Designing a helical minibinder against chloroplast ribosomal protein L9

The target is 50S ribosomal protein L9, chloroplastic, from Cryptophyceae, a protein of the large ribosomal subunit; the stretch used here may be only one of its domains: MAKAKKAGAGAADKVQVILKENVDGVGKANEVIEVNIGYYNNFLRPKALADIISDDEVEQVMVAKRKEELAQKKQEAEDLASAVKNLGDIVLLRKVGKGNQIFGSVTNKQVIEEVTKKSGGKVQLSAKMKWEIPEVSGLGEYTAYVQVHPEVTVGIRLVVKEQ
The binder is an 84-residue helical minibinder, and this is the design the work starts from: SNLSPSEEWRRMELTQIYGNLEVAVMQTLIGVIRERRRLEEEAEKAGGEERERLEKEIDELEEIIEILREIVHIIRKIIKELNQ

A model of the two together, with the target as the first chain:
Amino acid sequence: MAKAKKAGAGAADKVQVILKENVDGVGKANEVIEVNIGYYNNFLRPKALADIISDDEVEQVMVAKRKEELAQKKQEAEDLASAVKNLGDIVLLRKVGKGNQIFGSVTNKQVIEEVTKKSGGKVQLSAKMKWEIPEVSGLGEYTAYVQVHPEVTVGIRLVVKEQ
Amino acid sequence: SNLSPSEEWRRMELTQIYGNLEVAVMQTLIGVIRERRRLEEEAEKAGGEERERLEKEIDELEEIIEILREIVHIIRKIIKELNQ
């Protein structure tokens, strides 16, 4: 049976390169592109604009980029969680009935609104995040939990006071 | 999209799971590509039956590389579908 071909779909006169800086009409710095070997030898190489990169180095660049994207999303969530913690207590005002029973529930939307208000709009949580809000039956201190990322959860201290 | 908050969260969780899987498969792909390169360097120095054996192993690794690339492609499609 036929041997697997080493060249794949590539033309014999093409090479993979990584750009060292932005090159108009070609690509951006750190971008991996396939170019004609003549273009590399006569333009990119003499101007120190690109280096040849092997197949495994291409995949290492792509893995590193994907890992950075995943880590960046997690880091943004950790920053958000820290900002929430730095707000301190979130105060909720409720009317009190018989036996110190409060009227109204505590919902994720109410917590989101109060966090936004206390932070001056700088900390914005979402109802689409995973919330665990305790059953609030009276005045006092409670902790709600919100998962802002699959690997990042933050506790929000709620202080329920009489209106 | 008209997804409920719990459905939106589930999609976020699955996106993270498949993202981690994508990285793991890509790392495996790197390992196989490096092994192919090592065998290619040995084959350049070899002759006769040894060279033919190495070339057969290289062909097998190239097939595995193509399978791993397709798996990465499929994972990326799944992630795309989860995000719309």

The site on the target has two parts. One is a helix running from Asp55 to Leu70, with acidic residues near its start (Asp55, Asp56, Glu59), hydrophobic Met62 and Val63 in the middle, and basic Arg66 and Lys67 toward its end. The other is a patch of strand and loop, made of Ala127 to Lys130 and Gln147 to Glu151. The binder covers both mainly with its first helix. Trp9 and Met12 lie on the strand and loop patch, Glu22 pairs with target Arg66, Val23, Met26 and Ile30 cover the middle of the target helix, and Ile33, Arg34, Arg36 and Arg37 meet the acidic end. From the binder's second helix, Arg69 reaches target Glu59.

Every structure and every binding outcome below is a model's prediction, not a laboratory measurement. Each round tests one or two substitutions on the template, which is the best design so far.

The first round puts glycine in place of Pro5, near the start of the binder's first helix, where the proline only grazes target Ala127 and Lys128. The variant is predicted to bind about as well as the template, which stays unchanged. Gly5 has no lasting contact with the target. The proline's touch is so light that losing it probably costs little.

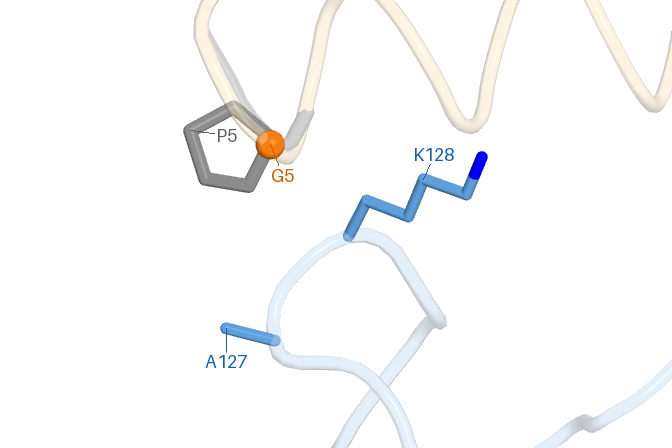
Glycine in place of Pro5 on the binder, with the old side chain in gray, the new one in orange and target residues Ala127 and Lys128 in blue. In every panel, a dashed line is a polar contact in that particular model; the discussion ignores those that don't recur across predictions.

The next round makes two substitutions: alanine in place of Arg37 and threonine in place of Arg69. In the template Arg37 forms a salt bridge with target Asp56, and Arg69 forms one with target Glu59. The double variant ranks far lower, and the template is kept. The model no longer settles on a reliable placement, so there are no new contacts to read. Both substitutions remove a positive charge facing an acidic residue, which may explain the drop, but the round cannot say which loss matters more.

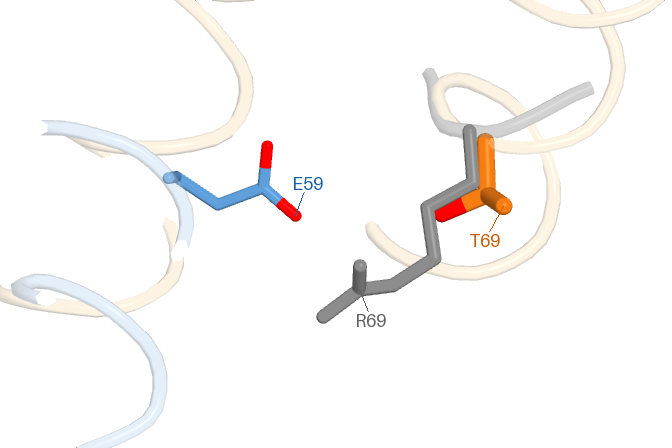
Threonine in place of Arg69 on the binder, laid onto the earlier design's pose, with target residue Glu59.

Leucine in place of Ile33 comes next. This residue sits toward the end of the first helix, where the isoleucine lies against target Asp55 and Asp56. The variant is predicted to bind far better and becomes the template. Leu33 keeps both contacts and adds Glu59, while Arg37 now also rests against target Ser54. The two side chains are equally greasy and differ only in shape, so a better fit is a reasonable guess, though the contacts alone hardly account for so large a gain.

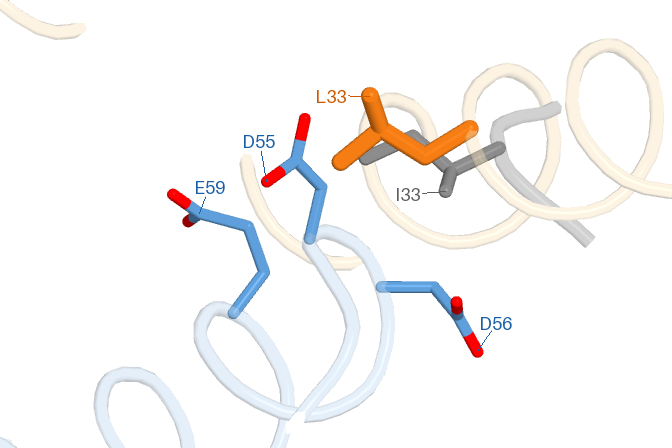
Leucine in place of Ile33 on the binder, with target residues Asp55, Asp56 and Glu59.

Another round pairs serine in place of Trp9 with aspartate in place of Ile30. Trp9 covers target Met129, Lys130, Gln147, His149 and Pro150, and Ile30 sits on Glu59, Gln60 and Val63. The pair ranks far lower, and the template stands. No dependable pose emerges. The likely reason is the loss of two hydrophobic side chains, made worse by a negative charge placed near target Glu59, but the two effects cannot be separated.

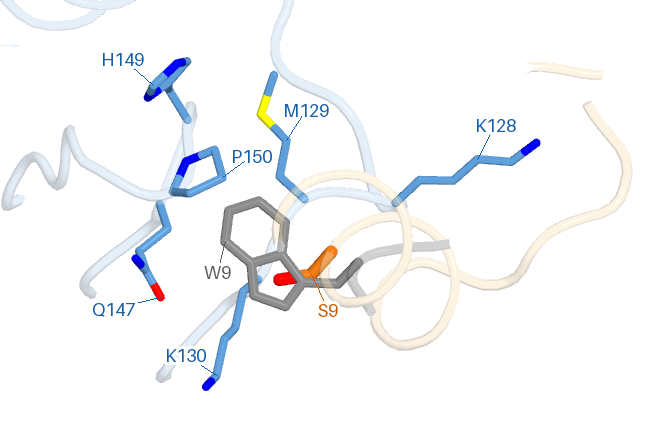
Serine in place of Trp9 on the binder, laid onto the earlier design's pose, with target residues Lys128, Met129, Lys130, Gln147, His149 and Pro150.

Position 9 is changed again, this time to phenylalanine in place of Trp9, together with alanine in place of Met26. Trp9 has the broad contacts just described, and Met26 lies on target Met62 and Val63. This pair is predicted to bind more tightly and becomes the template. Phe9 still covers Lys130, Gln147, His149 and Pro150, whereas Ala26 only brushes Glu59 and Val63. On the second helix, Arg69 now pairs with target Asp55, and Arg76 pairs with Glu59 and rests on Met62. A few contacts made by Ile30, Leu33 and Arg37 disappear. The smaller residue at 26 may let the helices settle closer to the target's acids, but credit belongs to the pair.

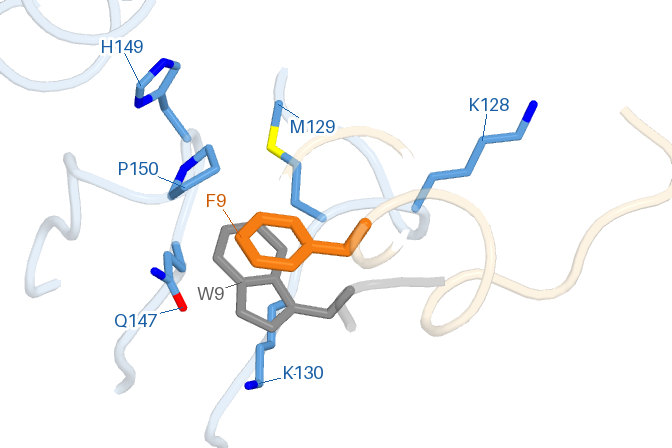
Phenylalanine in place of Trp9 on the binder, with target residues Lys128, Met129, Lys130, Gln147, His149 and Pro150.

Serine in place of Asn2 tests the loop before the first helix, where the asparagine has no lasting contact with the target. The variant is predicted to bind about equally well, and the template does not change. Ser2 makes no contact either, so one small polar residue replaces another away from the interface.

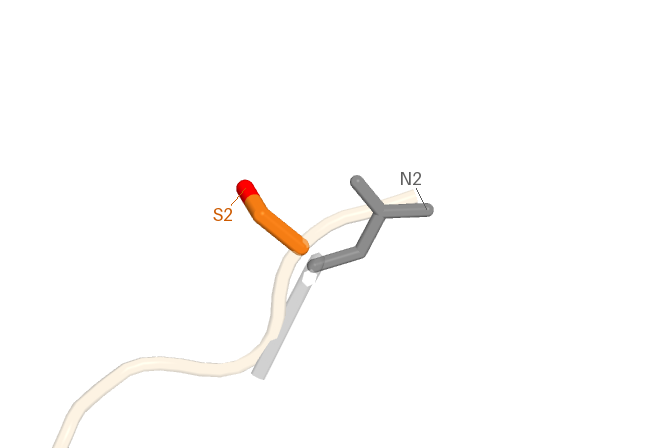
Serine in place of Asn2 on the binder, with no target residue close enough to be drawn.

The following round combines alanine in place of Val23 with glutamate in place of Asp59. Val23 sits on target Val63, Arg66 and Lys67 in the middle of the interface, and Asp59, on the second helix, forms a salt bridge with target Lys3. The double variant ranks far lower and is set aside. The model gives no trustworthy pose to compare. Glutamate keeps the negative charge of aspartate, so the trimmed side chain at 23 is the more obvious suspect, but the round does not isolate it.

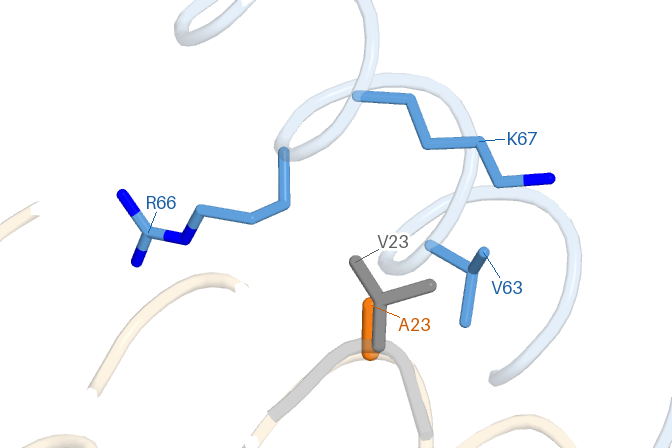
Alanine in place of Val23 on the binder, laid onto the earlier design's pose, with target residues Val63, Arg66 and Lys67.

Position 23 returns with serine in place of Val23, alongside valine in place of Ile79. Val23 has the contacts named above, and Ile79, on the second helix, rests on target Arg66. The variant is predicted to bind worse, and the template remains. Ser23 merely grazes Val63, Arg66 and Lys67, while Val79 keeps its contact with Arg66. Binder Gln16 also loses a hydrogen bond to target His149. A small polar side chain probably fills this spot poorly, although the change at 79 may contribute.

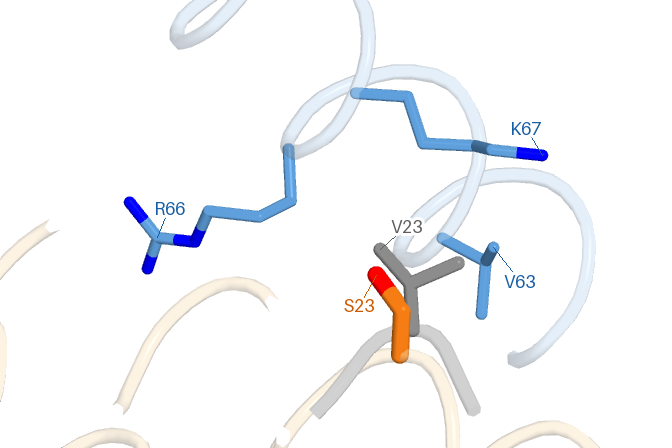
Serine in place of Val23 on the binder, with target residues Val63, Arg66 and Lys67.

Next come alanine in place of Glu22 and isoleucine in place of Val23. Glu22 forms a salt bridge with target Arg66, and its neighbor Val23 touches Val63, Arg66 and Lys67. The pair ranks far lower and is not carried forward. Ala22 has no steady contact, Ile23 keeps Arg66 and Lys67 but not Val63, and the salt bridge between binder Glu8 and target Lys128 is gone as well. Losing the negative charge opposite Arg66 is a plausible cause, yet the effect of isoleucine cannot be told apart here.

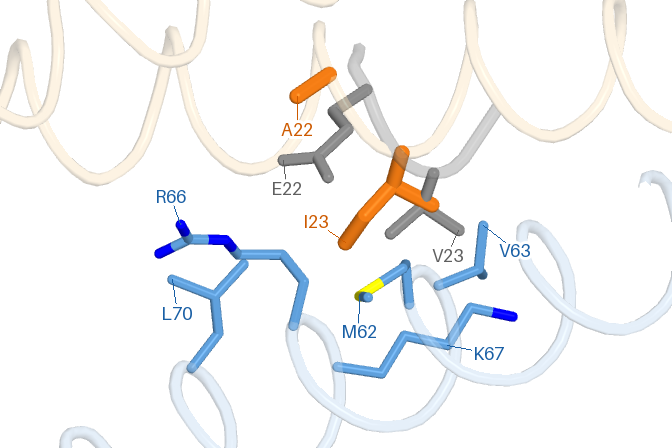
Isoleucine in place of Val23 and alanine in place of Glu22 on the binder, with target residues Met62, Val63, Arg66, Lys67 and Leu70.

Asparagine in place of Val23 tests the same position alone, with the valine again resting on target Val63, Arg66 and Lys67. This variant is predicted to bind more weakly, so the template holds. Asn23 only skims Val63 and Lys67, and Gln16 again loses its hydrogen bond to His149. As a single substitution, it gives cleaner evidence that a polar side chain suits this place less well than a hydrophobic one.

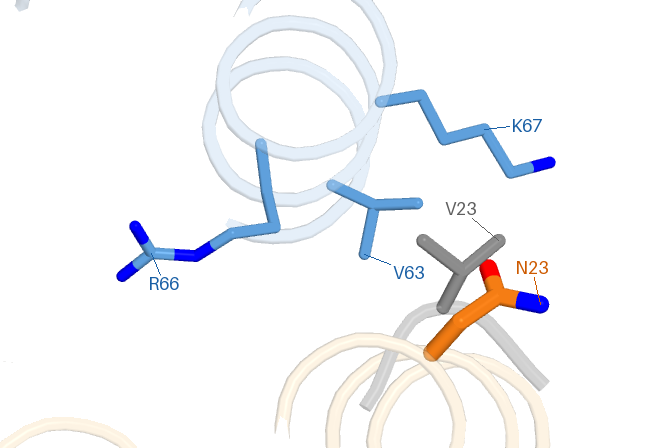
Asparagine in place of Val23 on the binder, with target residues Val63, Arg66 and Lys67.

Lysine in place of Arg37 revisits the salt bridge to target Asp56 near the end of the first helix. The result is predicted to be level with the template, which is retained. Lys37 forms the same salt bridge, so a positive charge appears to be enough here, whichever residue carries it.

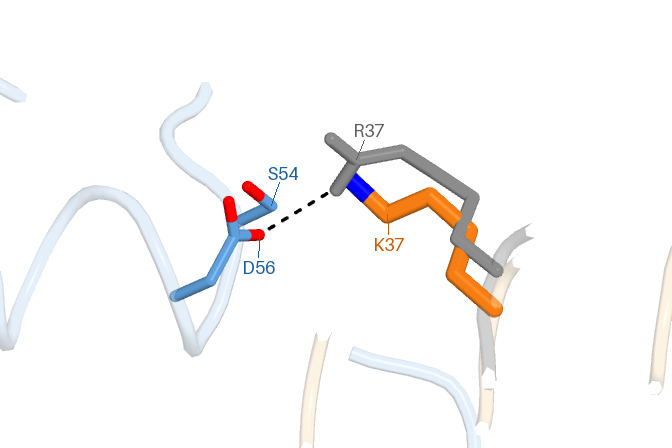
Lysine in place of Arg37 on the binder, with target residues Ser54 and Asp56.

Isoleucine in place of Leu33 reverses an earlier substitution, now on a template that also carries Phe9 and Ala26. Leu33 touches target Asp55 and Asp56. The two versions are predicted to bind about equally well, and leucine stays. Ile33 touches the same two residues. The large advantage leucine showed earlier does not reappear, so it seems to depend on the rest of the design, and the contacts do not show why.

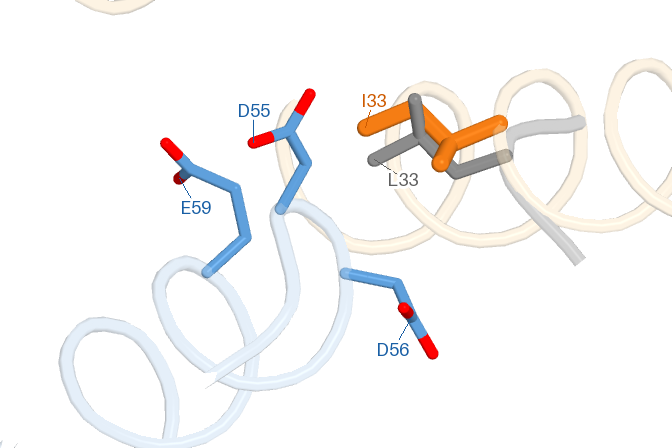
Isoleucine in place of Leu33 on the binder, with target residues Asp55, Asp56 and Glu59.

Two more substitutions in the first helix follow: glutamine in place of Met12, which rests on target Pro150, and tyrosine in place of Gly19, which just touches Arg66 and Leu70. The pair ranks lower, leaving the template as it is. Gln12 still rests on Pro150, and Tyr19 gains a hydrogen bond to Arg66 and fuller contact with Leu70. Elsewhere, however, Glu8 loses its salt bridge to Lys128, Arg34 its hydrogen bond to Gln60, and Ile79 its contact with Arg66. The bulk of tyrosine may disturb these neighbors, but the polar glutamine could also be at fault.

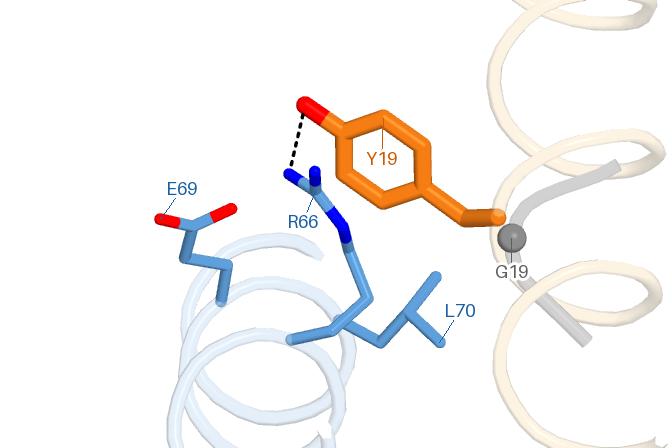
Tyrosine in place of Gly19 on the binder, with target residues Arg66, Glu69 and Leu70.

A further round joins leucine in place of Gln16 to isoleucine in place of Val23. Gln16 has hydrogen bonds to target His149 and Glu151, and Val23 lies on Val63, Arg66 and Lys67. This pair is predicted to bind better and becomes the template. Leu16 gives up the hydrogen bonds but now rests on Leu70, Pro150 and Glu151, and Ile23 keeps all three of valine's contacts. Added hydrophobic contact with Leu70 and Pro150 probably helps, though the gain belongs to both substitutions together.

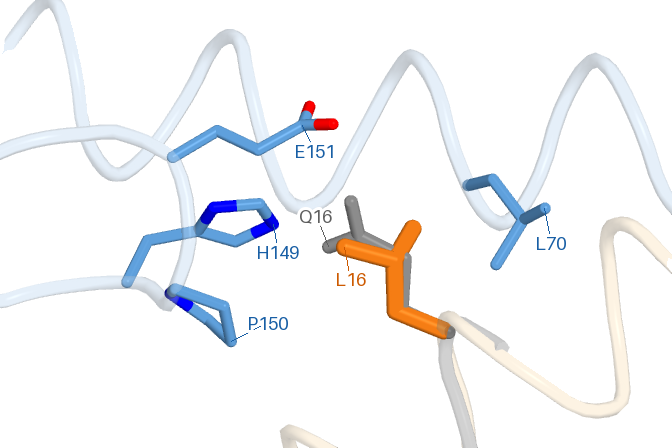
Leucine in place of Gln16 on the binder, with target residues Leu70, His149, Pro150 and Glu151.

Glutamine in place of Leu16 is then tried with methionine in place of Ala26, undoing two earlier changes at once. Leu16 covers Leu70, Pro150 and Glu151, while Ala26 only brushes Glu59 and Val63. The variant ranks far lower, and the template is unchanged. Gln16 recovers a hydrogen bond to Glu151 but loses Leu70, and Met26 returns to Met62 and Val63. Arg76 drops both its salt bridge to Glu59 and its contact with Met62, perhaps because the larger methionine takes up that space. Which reversal costs more is unknown.

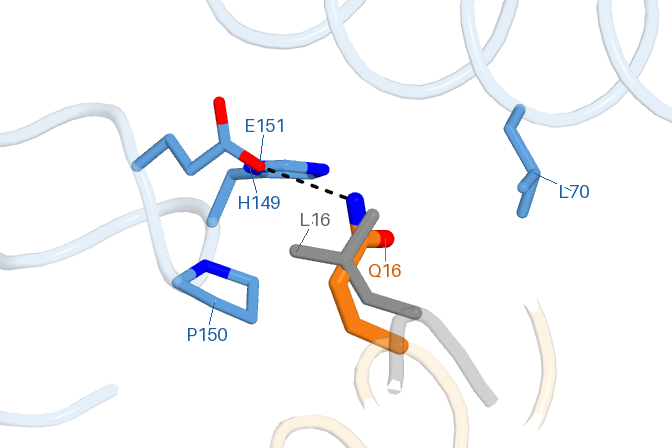
Glutamine in place of Leu16 on the binder, with target residues Leu70, His149, Pro150 and Glu151.

Tyrosine in place of Thr15 follows, at a position where the threonine has only a faint contact with target Leu70. It is predicted to bind about as well as the template, which is kept. Tyr15 touches Leu70 just as faintly. The model also drops the salt bridge from Glu8 to Lys128 and the contact between Leu16 and Leu70, and the contacts do not explain why the ranking holds steady regardless.

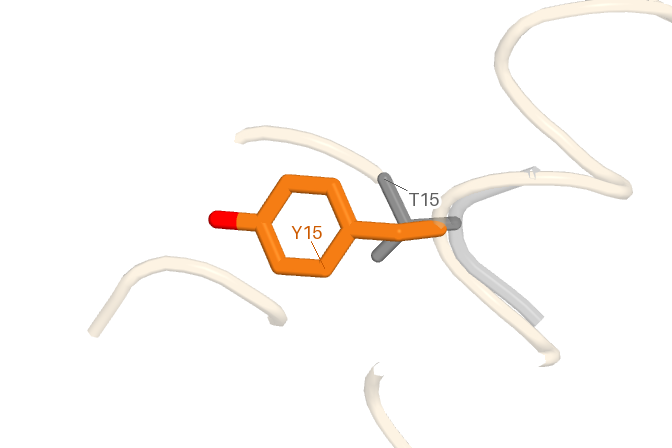
Tyrosine in place of Thr15 on the binder, with no target residue close enough to be drawn.

One more round places aspartate at Leu33 and tyrosine at Arg37. Leu33 rests on target Asp55 and Asp56, and Arg37 forms its salt bridge with Asp56. The pair is predicted to bind worse, and the template stays. Asp33 now sits near Asp56 with the same charge, Tyr37 moves to target Met1 and Ala2, and Arg34 loses its salt bridge to Asp56 and its hydrogen bond to Gln60. Adding a negative charge and removing a positive one beside target acids is the likely problem, with the two shares unresolved.

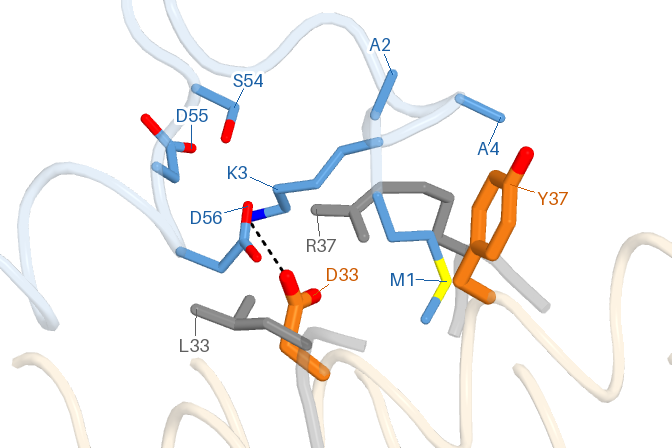
Tyrosine in place of Arg37 and aspartate in place of Leu33 on the binder, with target residues Met1, Ala2, Lys3, Ala4, Ser54, Asp55 and Asp56.

The best design overall is therefore the template set by the round that brought in Leu16 and Ile23. It differs from the starting design by Phe9, Leu16, Ile23, Ala26 and Leu33, is predicted to bind far better than that start, and has a confidently modeled interface: SNLSPSEEFRRMELTLIYGNLEIAVAQTLIGVLRERRRLEEEAEKAGGEERERLEKEIDELEEIIEILREIVHIIRKIIKELNQ

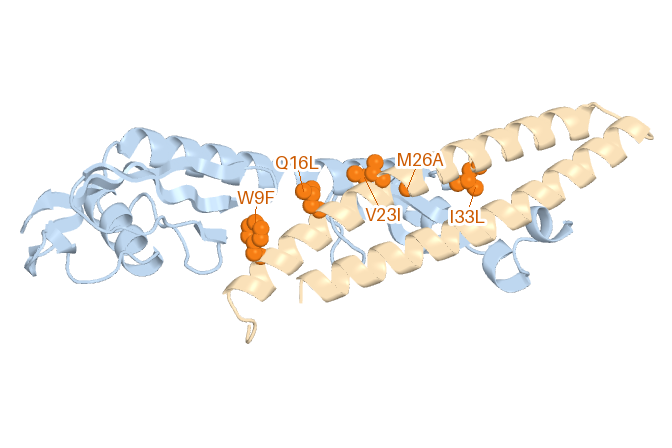
The whole final complex, with the target in pale blue, the binder in pale orange and the side chains that differ from the start as orange spheres.

Taken together, the predictions favor a binder whose first helix matches the target's changing character along its length. Against the strand and loop patch, they favor an aromatic residue at 9, where phenylalanine serves in the best design and serine appears only in a failed pair. They also favor a hydrophobic residue at 16, beside Leu70 and Pro150, though leucine was never tested there alone. Position 23 wants a hydrophobic side chain: asparagine alone ranks lower, alanine and serine do so in company, and isoleucine does well when Glu22 is present. Glu22 itself looks worth keeping opposite Arg66. At 26, small alanine is in the better design both times it is compared with methionine, always alongside another change.

At the acidic end, the predictions favor positive charge. Lysine matches arginine at 37, and Arg34, Arg36, Arg69 and Arg76 also face target acids in the final model. Position 33 accepts leucine or isoleucine, with leucine's advantage depending on context. What to avoid is negative charge near Asp55, Asp56 and Glu59, polar residues at 23, and the loss of several charged or hydrophobic contacts at once. Positions 2, 5 and 15 look tolerant of the single changes tried and offer little leverage.